# Fitting a minibinder to a Youngiibacter acetyltransferase

This site on an acetyltransferase from Youngiibacter mixes tyrosines and aliphatic side chains with acidic and basic ones. A binder has to cover the nonpolar surface while accommodating nearby charges, which are costly to take out of water without a partner.

Target sequence: MDNINVRLADQGDINRIAELFDRLCDRLESGINYPGWKKGVYPDRRTAELYVGKGELHVITVGGRIAGTIVLSNEPEDAYEEVKWRYDWEYDKILVIRTFTVDPEFWGKGLGERLLDHASSFGIINGIKAMRLDVLETNIPAIRLYENSGFEYAGTVDLRLNIPGLKWFRLYEKKI

Starting minibinder, 79 residues: MIDFEKMSDRRLLYAINGAFSADRIERVISEARERLRRRGRRISARRFVILMLRYAEENGDDDDDDDIVSFILFYVLLS

The two are predicted to dock like this:
Amino acid sequence: MDNINVRLADQGDINRIAELFDRLCDRLESGINYPGWKKGVYPDRRTAELYVGKGELHVITVGGRIAGTIVLSNEPEDAYEEVKWRYDWEYDKILVIRTFTVDPEFWGKGLGERLLDHASSFGIINGIKAMRLDVLETNIPAIRLYENSGFEYAGTVDLRLNIPGLKWFRLYEKKI
Amino acid sequence: MIDFEKMSDRRLLYAINGAFSADRIERVISEARERLRRRGRRISARRFVILMLRYAEENGDDDDDDDIVSFILFYVLLS
Repeated sequence: MDNINVRLADQGDINRIAELFDRLCDRLESGINYPGWKKGVYPDRRTAELYVGKGELHVITVGGRIAGTIVLSNEPEDAYEEVKWRYDWEYDKILVIRTFTVDPEFWGKGLGERLLDHASSFGIINGIKAMRLDVLETNIPAIRLYENSGFEYAGTVDLRLNIPGLKWFRLYEKKI
Repeated sequence: MIDFEKMSDRRLLYAINGAFSADRIERVISEARERLRRRGRRISARRFVILMLRYAEENGDDDDDDDIVSFILFYVLLS
């Protein structure tokens, strides 16, 4: 079996991450686009550059090939204020998950679960008390993954992205 | 007046791609970074996005790549 590893991305990874995002968006366009992502909009090369540059983008590799991403930061969306979270820690104790992707060529291999396990371990090591995320309300596969991973529903909000079809997002929280 | 500094990174990413084509963004960032590198300076991706959005807010129509690059260099080199 190929070696599976999760690590922080660096500048040398940006081209391959951008290519992964493009392949993913092409596949989503040709099928059911559960996350509502669009090539050239989000996630794209600017996404990779921004999050890698902040040291917030982690990659999962299979045999050295980048097969997925997860962005981990302490910064909420503005709309996160609109729900009553079960836990009221300050955001220096909260890890927010974004840009959680798996390359379509690697779907069905449990890499999503491996990335979420990494997020929990990373959070615990860094003194994080809870993880939070948002997910488009019609993204049933991702919702099932999060609920099966112990995330609890916290409310539905408009993220104010101003993109047709990307309005109502379910918010989730997991104590760690 | 829009306060881009207060927006989340994800909202900024959606905003820049709504304001400029991907090809234009790539051309502008590549040129701006090369000219800043020659001067021993760097710009973060977040700062680049914010400056492009400020350019669009302040200058609107009929812009070309060189005007945007010059705007970015002006603000980076003054700081």

All structures and outcomes here come from computation, not from laboratory measurement. Each trial makes one mutation in the parent, the best design up to that point.

## The binder's outer helices

Trial 1 makes V76F, and predicted binding is essentially unchanged. This position lies on binder helix 4, where neither valine nor phenylalanine keeps a steady contact with the target. The larger ring apparently has no target surface to cover, and the parent keeps its valine.

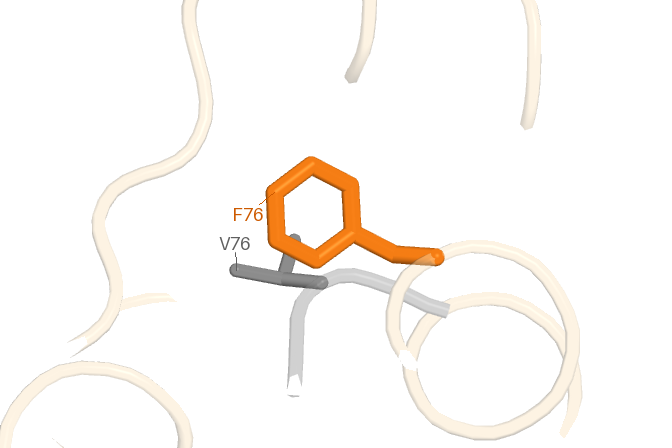
V76F, with no target residue near enough to draw; close-ups show the old side chain in gray, the new one in orange and target residues in blue. These views use one predicted model apiece and draw its polar contacts as dashes; a bond that most other predictions lack is treated as absent in the text.

In trial 2, E26D on helix 2 leaves the modelled interaction about as strong as before. Aspartate is one methylene shorter than glutamate, yet it preserves the salt bridge to target R46 and no longer sits close to the like charge of target E49. Elsewhere, gains and losses may cancel: binder R11 finds a backbone hydrogen bond, while binder R33 loses its salt bridge to E49. The mutation is not kept.

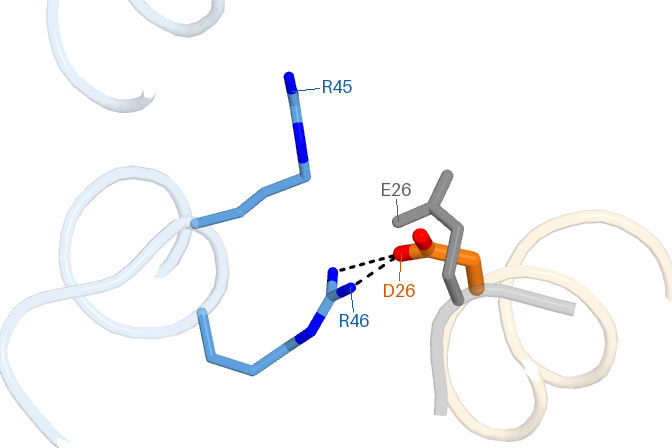
E26D beside target R45 and R46.

## Helix 1 and the surface beneath it

Trial 3, N17Y, is expected to reduce affinity. The asparagine hydrogen-bonds to target D44 and to the backbone of target G40 and V41. Tyrosine adds packing against target G40 and R46 and a hydrogen bond to R46, but gives up the bond to V41. Extra contacts need not mean a better fit, and the compact amide may simply suit this loop better than a large ring.

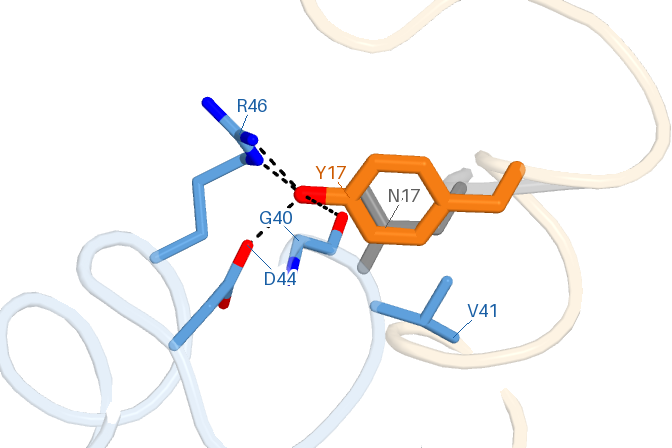
N17Y with target G40, V41, D44 and R46.

With D9E in trial 4, the modelled interaction gets weaker. Aspartate rests against target L50 and Y51 and pairs with K54, close to the target's acidic E56 and E75. Glutamate retains that packing and the salt bridge, and is no longer near E56. These contacts do not explain the loss, though a longer, more flexible side chain can cost more to hold in place.

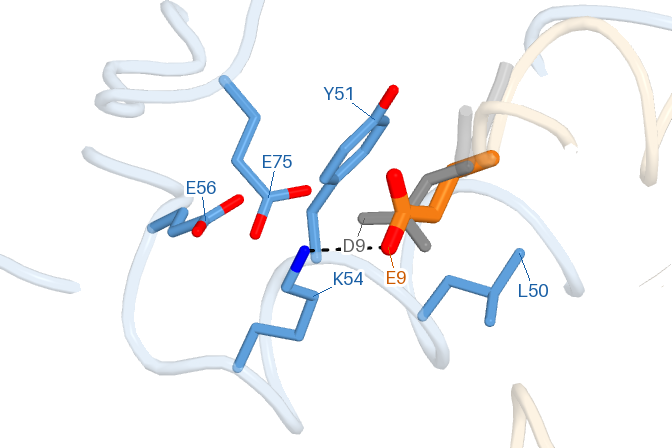
D9E among target L50, Y51, K54, E56 and E75.

Trial 5 introduces L13F, which is predicted to weaken binding greatly. Leucine nestles among target Y42, R46, T47 and L50. Phenylalanine touches the same residues, but neighboring contacts shift: binder R10 stops packing against target E77, and binder N17 trades its hydrogen bond to the target's V41 backbone for one to R46. The broad, rigid ring may disturb how the helix sits.

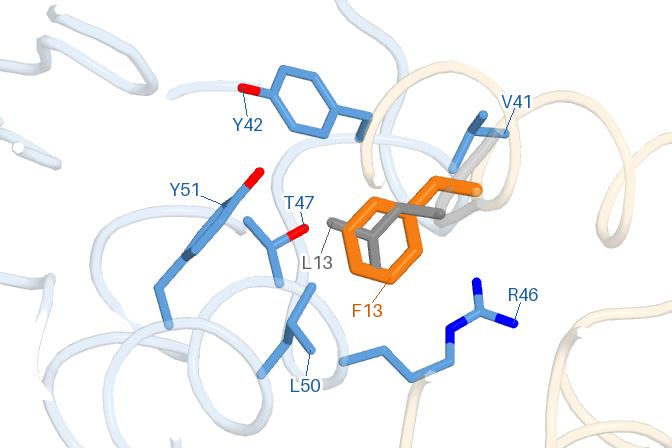
L13F surrounded by target V41, Y42, R46, T47, L50 and Y51.

Trial 6 makes R11K, and the modelled interaction gets stronger. Like arginine, lysine forms a salt bridge with target D78 and lies near the positive target R160. It also hydrogen-bonds to the backbone of target L159 and packs against L161, which binder Y14 stops touching. The slimmer side chain seems to fit this loop well enough to outweigh the loss of binder N17's bond to target G40 and binder R33's salt bridge to target E49. The design with K11 becomes the parent.

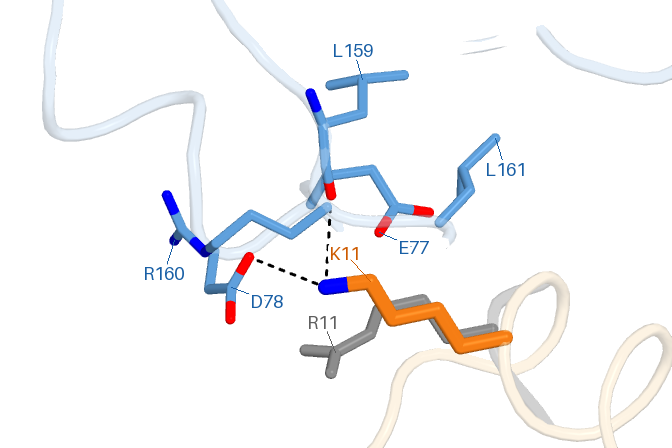
R11K with target E77, D78, L159, R160 and L161.

Trial 7 repeats L13F in the new parent, and expected affinity again falls sharply. Leucine here reaches target Y51 as well as its earlier partners. The phenylalanine variant cannot be placed on the target with confidence, so there are no reliable new contacts to interpret.

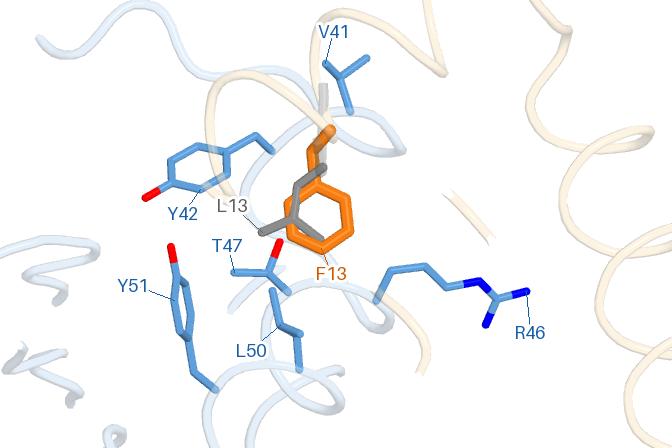
L13F in the K11 parent, with target V41, Y42, R46, T47, L50 and Y51.

L13Q, in trial 8, makes the modelled interaction much weaker. Glutamine still lies against target Y42 and T47 and adds a hydrogen bond to T47, but loses leucine's packing with target R46, L50 and Y51. Binder N17 also lets go of target D44, and binder E26 of target R46. The new hydrogen bond probably cannot repay the cost of putting a polar amide where a hydrocarbon fitted.

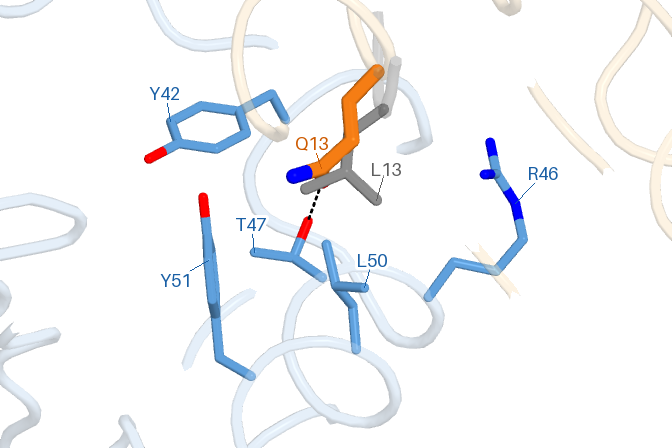
L13Q with target Y42, R46, T47, L50 and Y51.

Trial 9 tests R10H, which is predicted to weaken binding. Arginine packs against target Y42 and forms salt bridges with target E77 and D134, despite the nearby positive charge of target R98. Histidine touches target Y42, R98 and L161, but the salt bridges disappear. Being shorter and mostly neutral, it is likely a poor partner for these carboxylates.

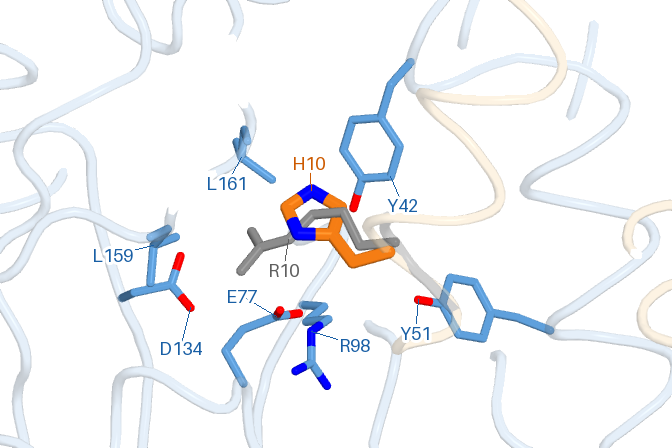
R10H among target residues including Y42, E77, R98, D134 and L161.

In trial 10, L13M is expected to reduce affinity substantially. Methionine keeps contact with target Y42, T47 and Y51 but not with R46 or L50, and binder N17 loses its hydrogen bond to target D44. Since methionine and phenylalanine are both nonpolar, hydrophobicity alone appears insufficient here. Leucine's branched shape probably matters too.

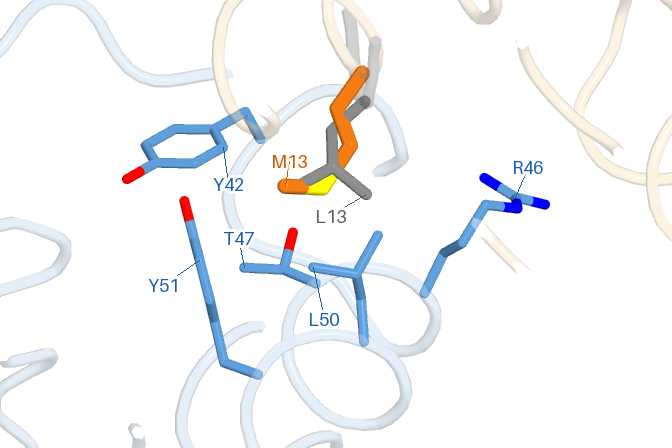
L13M beside target Y42, R46, T47, L50 and Y51.

## Helices 2 and 3 along the target helix

Trial 11 returns to E26D, now alongside K11, with no appreciable change in predicted binding. Aspartate once more holds the salt bridge to target R46 while staying clear of target E49. Either acid seems to serve, and the parent retains E26.

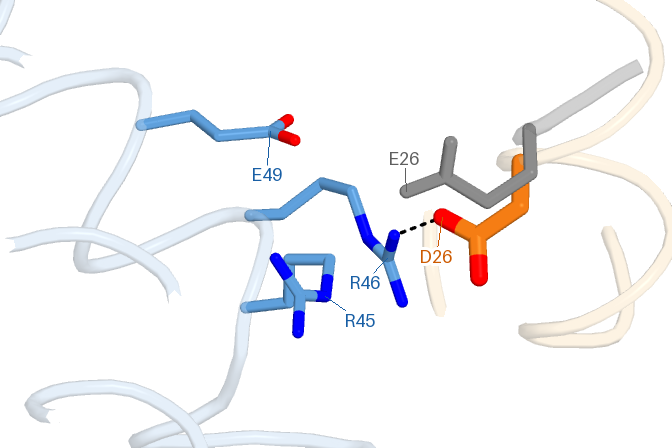
E26D in the K11 parent, with target R45, R46 and E49.

Expected affinity also holds steady in trial 12, with A45L on helix 3. Alanine already touches target E49 and L50, and leucine reaches no additional partner, while binder L13 loses contact with target Y51. The added bulk brings no evident benefit and is not carried forward.

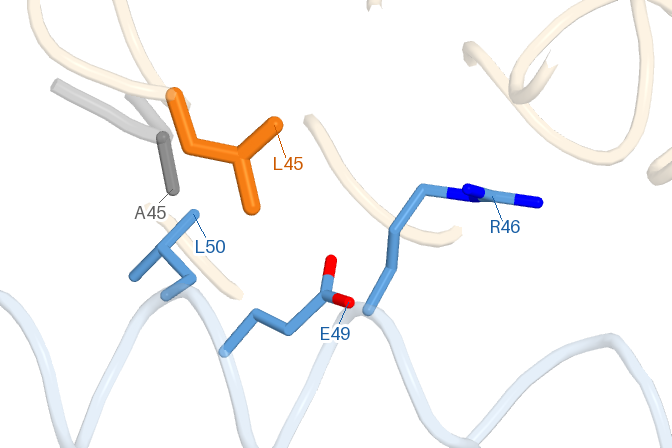
A45L facing target R46, E49 and L50.

Trial 13 makes E26W, and the modelled interaction gets far weaker. Tryptophan replaces the salt bridge to target R46 with packing against target R45. Binder L13 loses touch with target Y51, as does binder A45 with target E49, suggesting that the bulky ring unsettles nearby packing as well as removing a complementary charge.

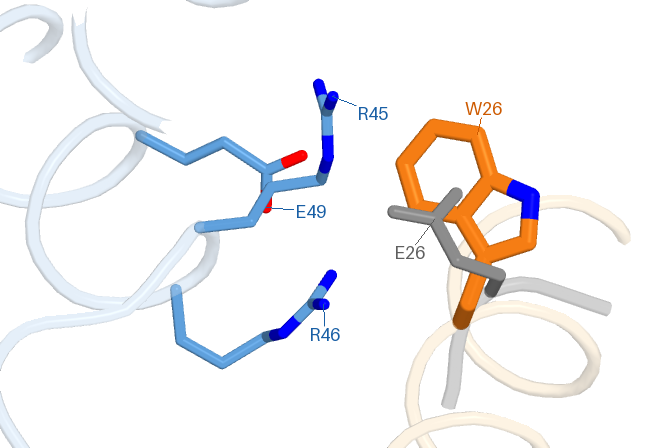
E26W near target R45, R46 and E49.

The charge reversal E26R, in trial 14, is predicted to weaken binding severely. Where glutamate paired with target R46, arginine brings a positive charge up against both R45 and R46. Binder A45 also comes away from target E49 and L50, consistent with repulsion loosening this side of the interface.

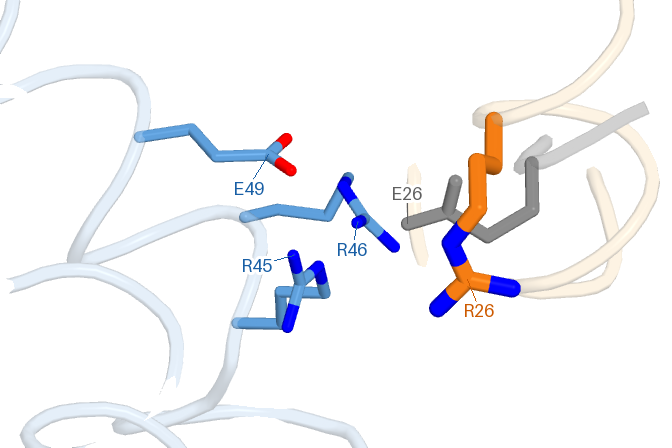
E26R near target R45, R46 and E49.

Trial 15, A45Y, is expected to enhance affinity. Tyrosine keeps alanine's contacts with target E49 and L50 and also packs against target R46, which leucine did not. A flat ring can lie along an arginine side chain, which may explain the difference. Target R46 gains a hydrogen bond with binder N17, and the binder's own R46 settles against target L50. Binder E26 loses its salt bridge, so that pairing appears dispensable in this setting. Y45 joins K11 in the parent.

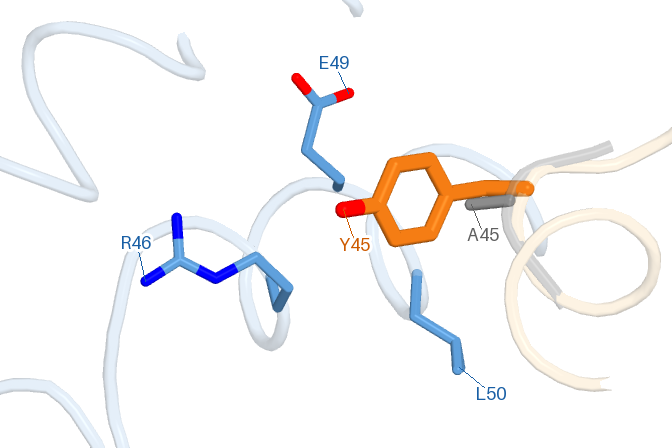
A45Y facing target R46, E49 and L50.

## The middle of helix 1

With L13N in trial 16, predicted binding becomes much weaker. Asparagine hydrogen-bonds to the backbone of target V41 but gives up all of leucine's packing against target Y42, R46, T47, L50 and Y51. Binder R10 loses its contact with Y42 too. As with glutamine, a polar bond seems a poor exchange for a well-filled pocket.

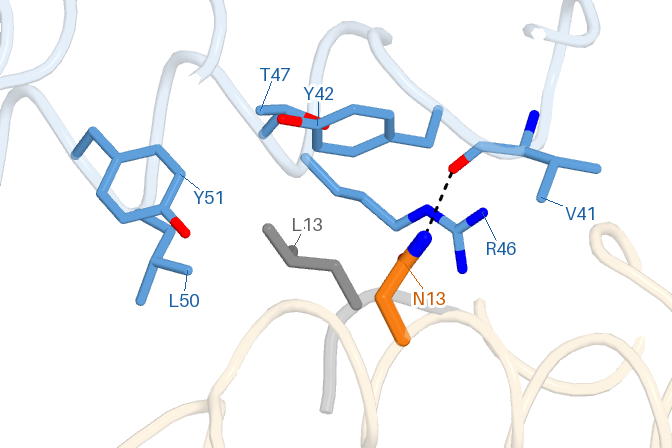
L13N with target V41, Y42, R46, T47, L50 and Y51.

Trial 17 makes I16L, and the modelled interaction stays much the same. Isoleucine and leucine both only graze target R46, so moving the branch point presumably changes little that the target encounters. The parent keeps I16.

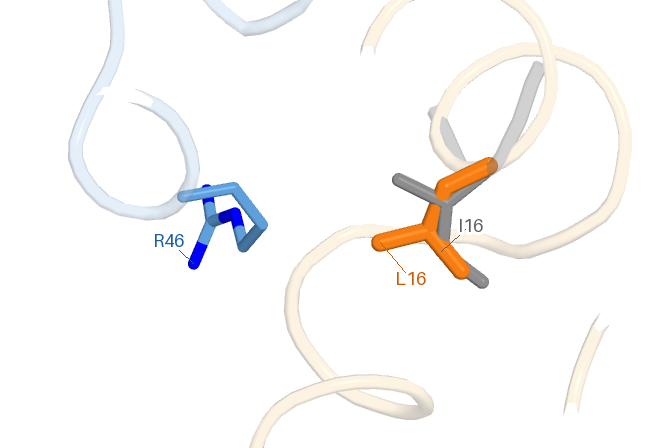
I16L next to target R46.

## The interface as a whole

The best design is the one from trial 15, carrying R11K and A45Y. It is predicted to bind far more strongly than the starting design, and its interface is modelled with confidence.

Final sequence: MIDFEKMSDRKLLYAINGAFSADRIERVISEARERLRRRGRRISYRRFVILMLRYAEENGDDDDDDDIVSFILFYVLLS

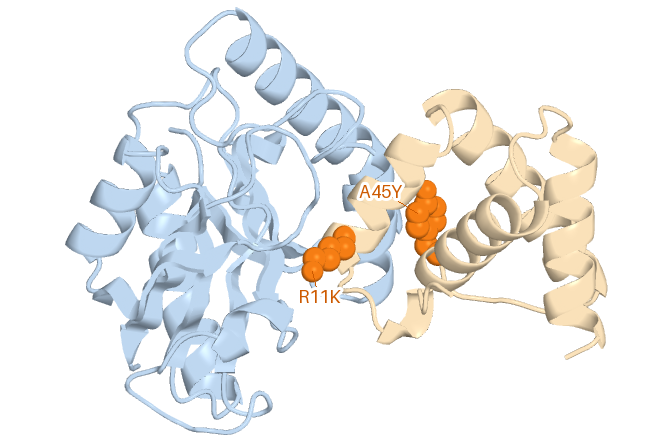
The final complex, with the target in pale blue, the binder in pale orange and the side chains from R11K and A45Y as orange spheres.

The predictions favor a binder anchored by helix 1, with leucine at position 13 against target Y42, R46, T47, L50 and Y51. Around it, they prefer aspartate at 9 for target K54, arginine at 10 for target E77 and D134, and asparagine at 17 for target D44 and the neighboring backbone. Lysine at 11 combines a salt bridge, to target E77 in the final model, with contacts to target L159 and L161. Binder Y14 covers target V41, Y42, I163 and L166, though no trial tests it. On helix 3, tyrosine at 45 is favored over alanine or leucine.

The changes to avoid, by these predictions, are aromatic, unbranched or polar replacements for L13, a longer acid at 9, histidine at 10 and tyrosine at 17. Position 26 accepts either acid but disfavors tryptophan or a positive charge beside the target's arginines. Throughout, the models appear to reward a match of shape and charge more than added size or an extra hydrogen bond alone.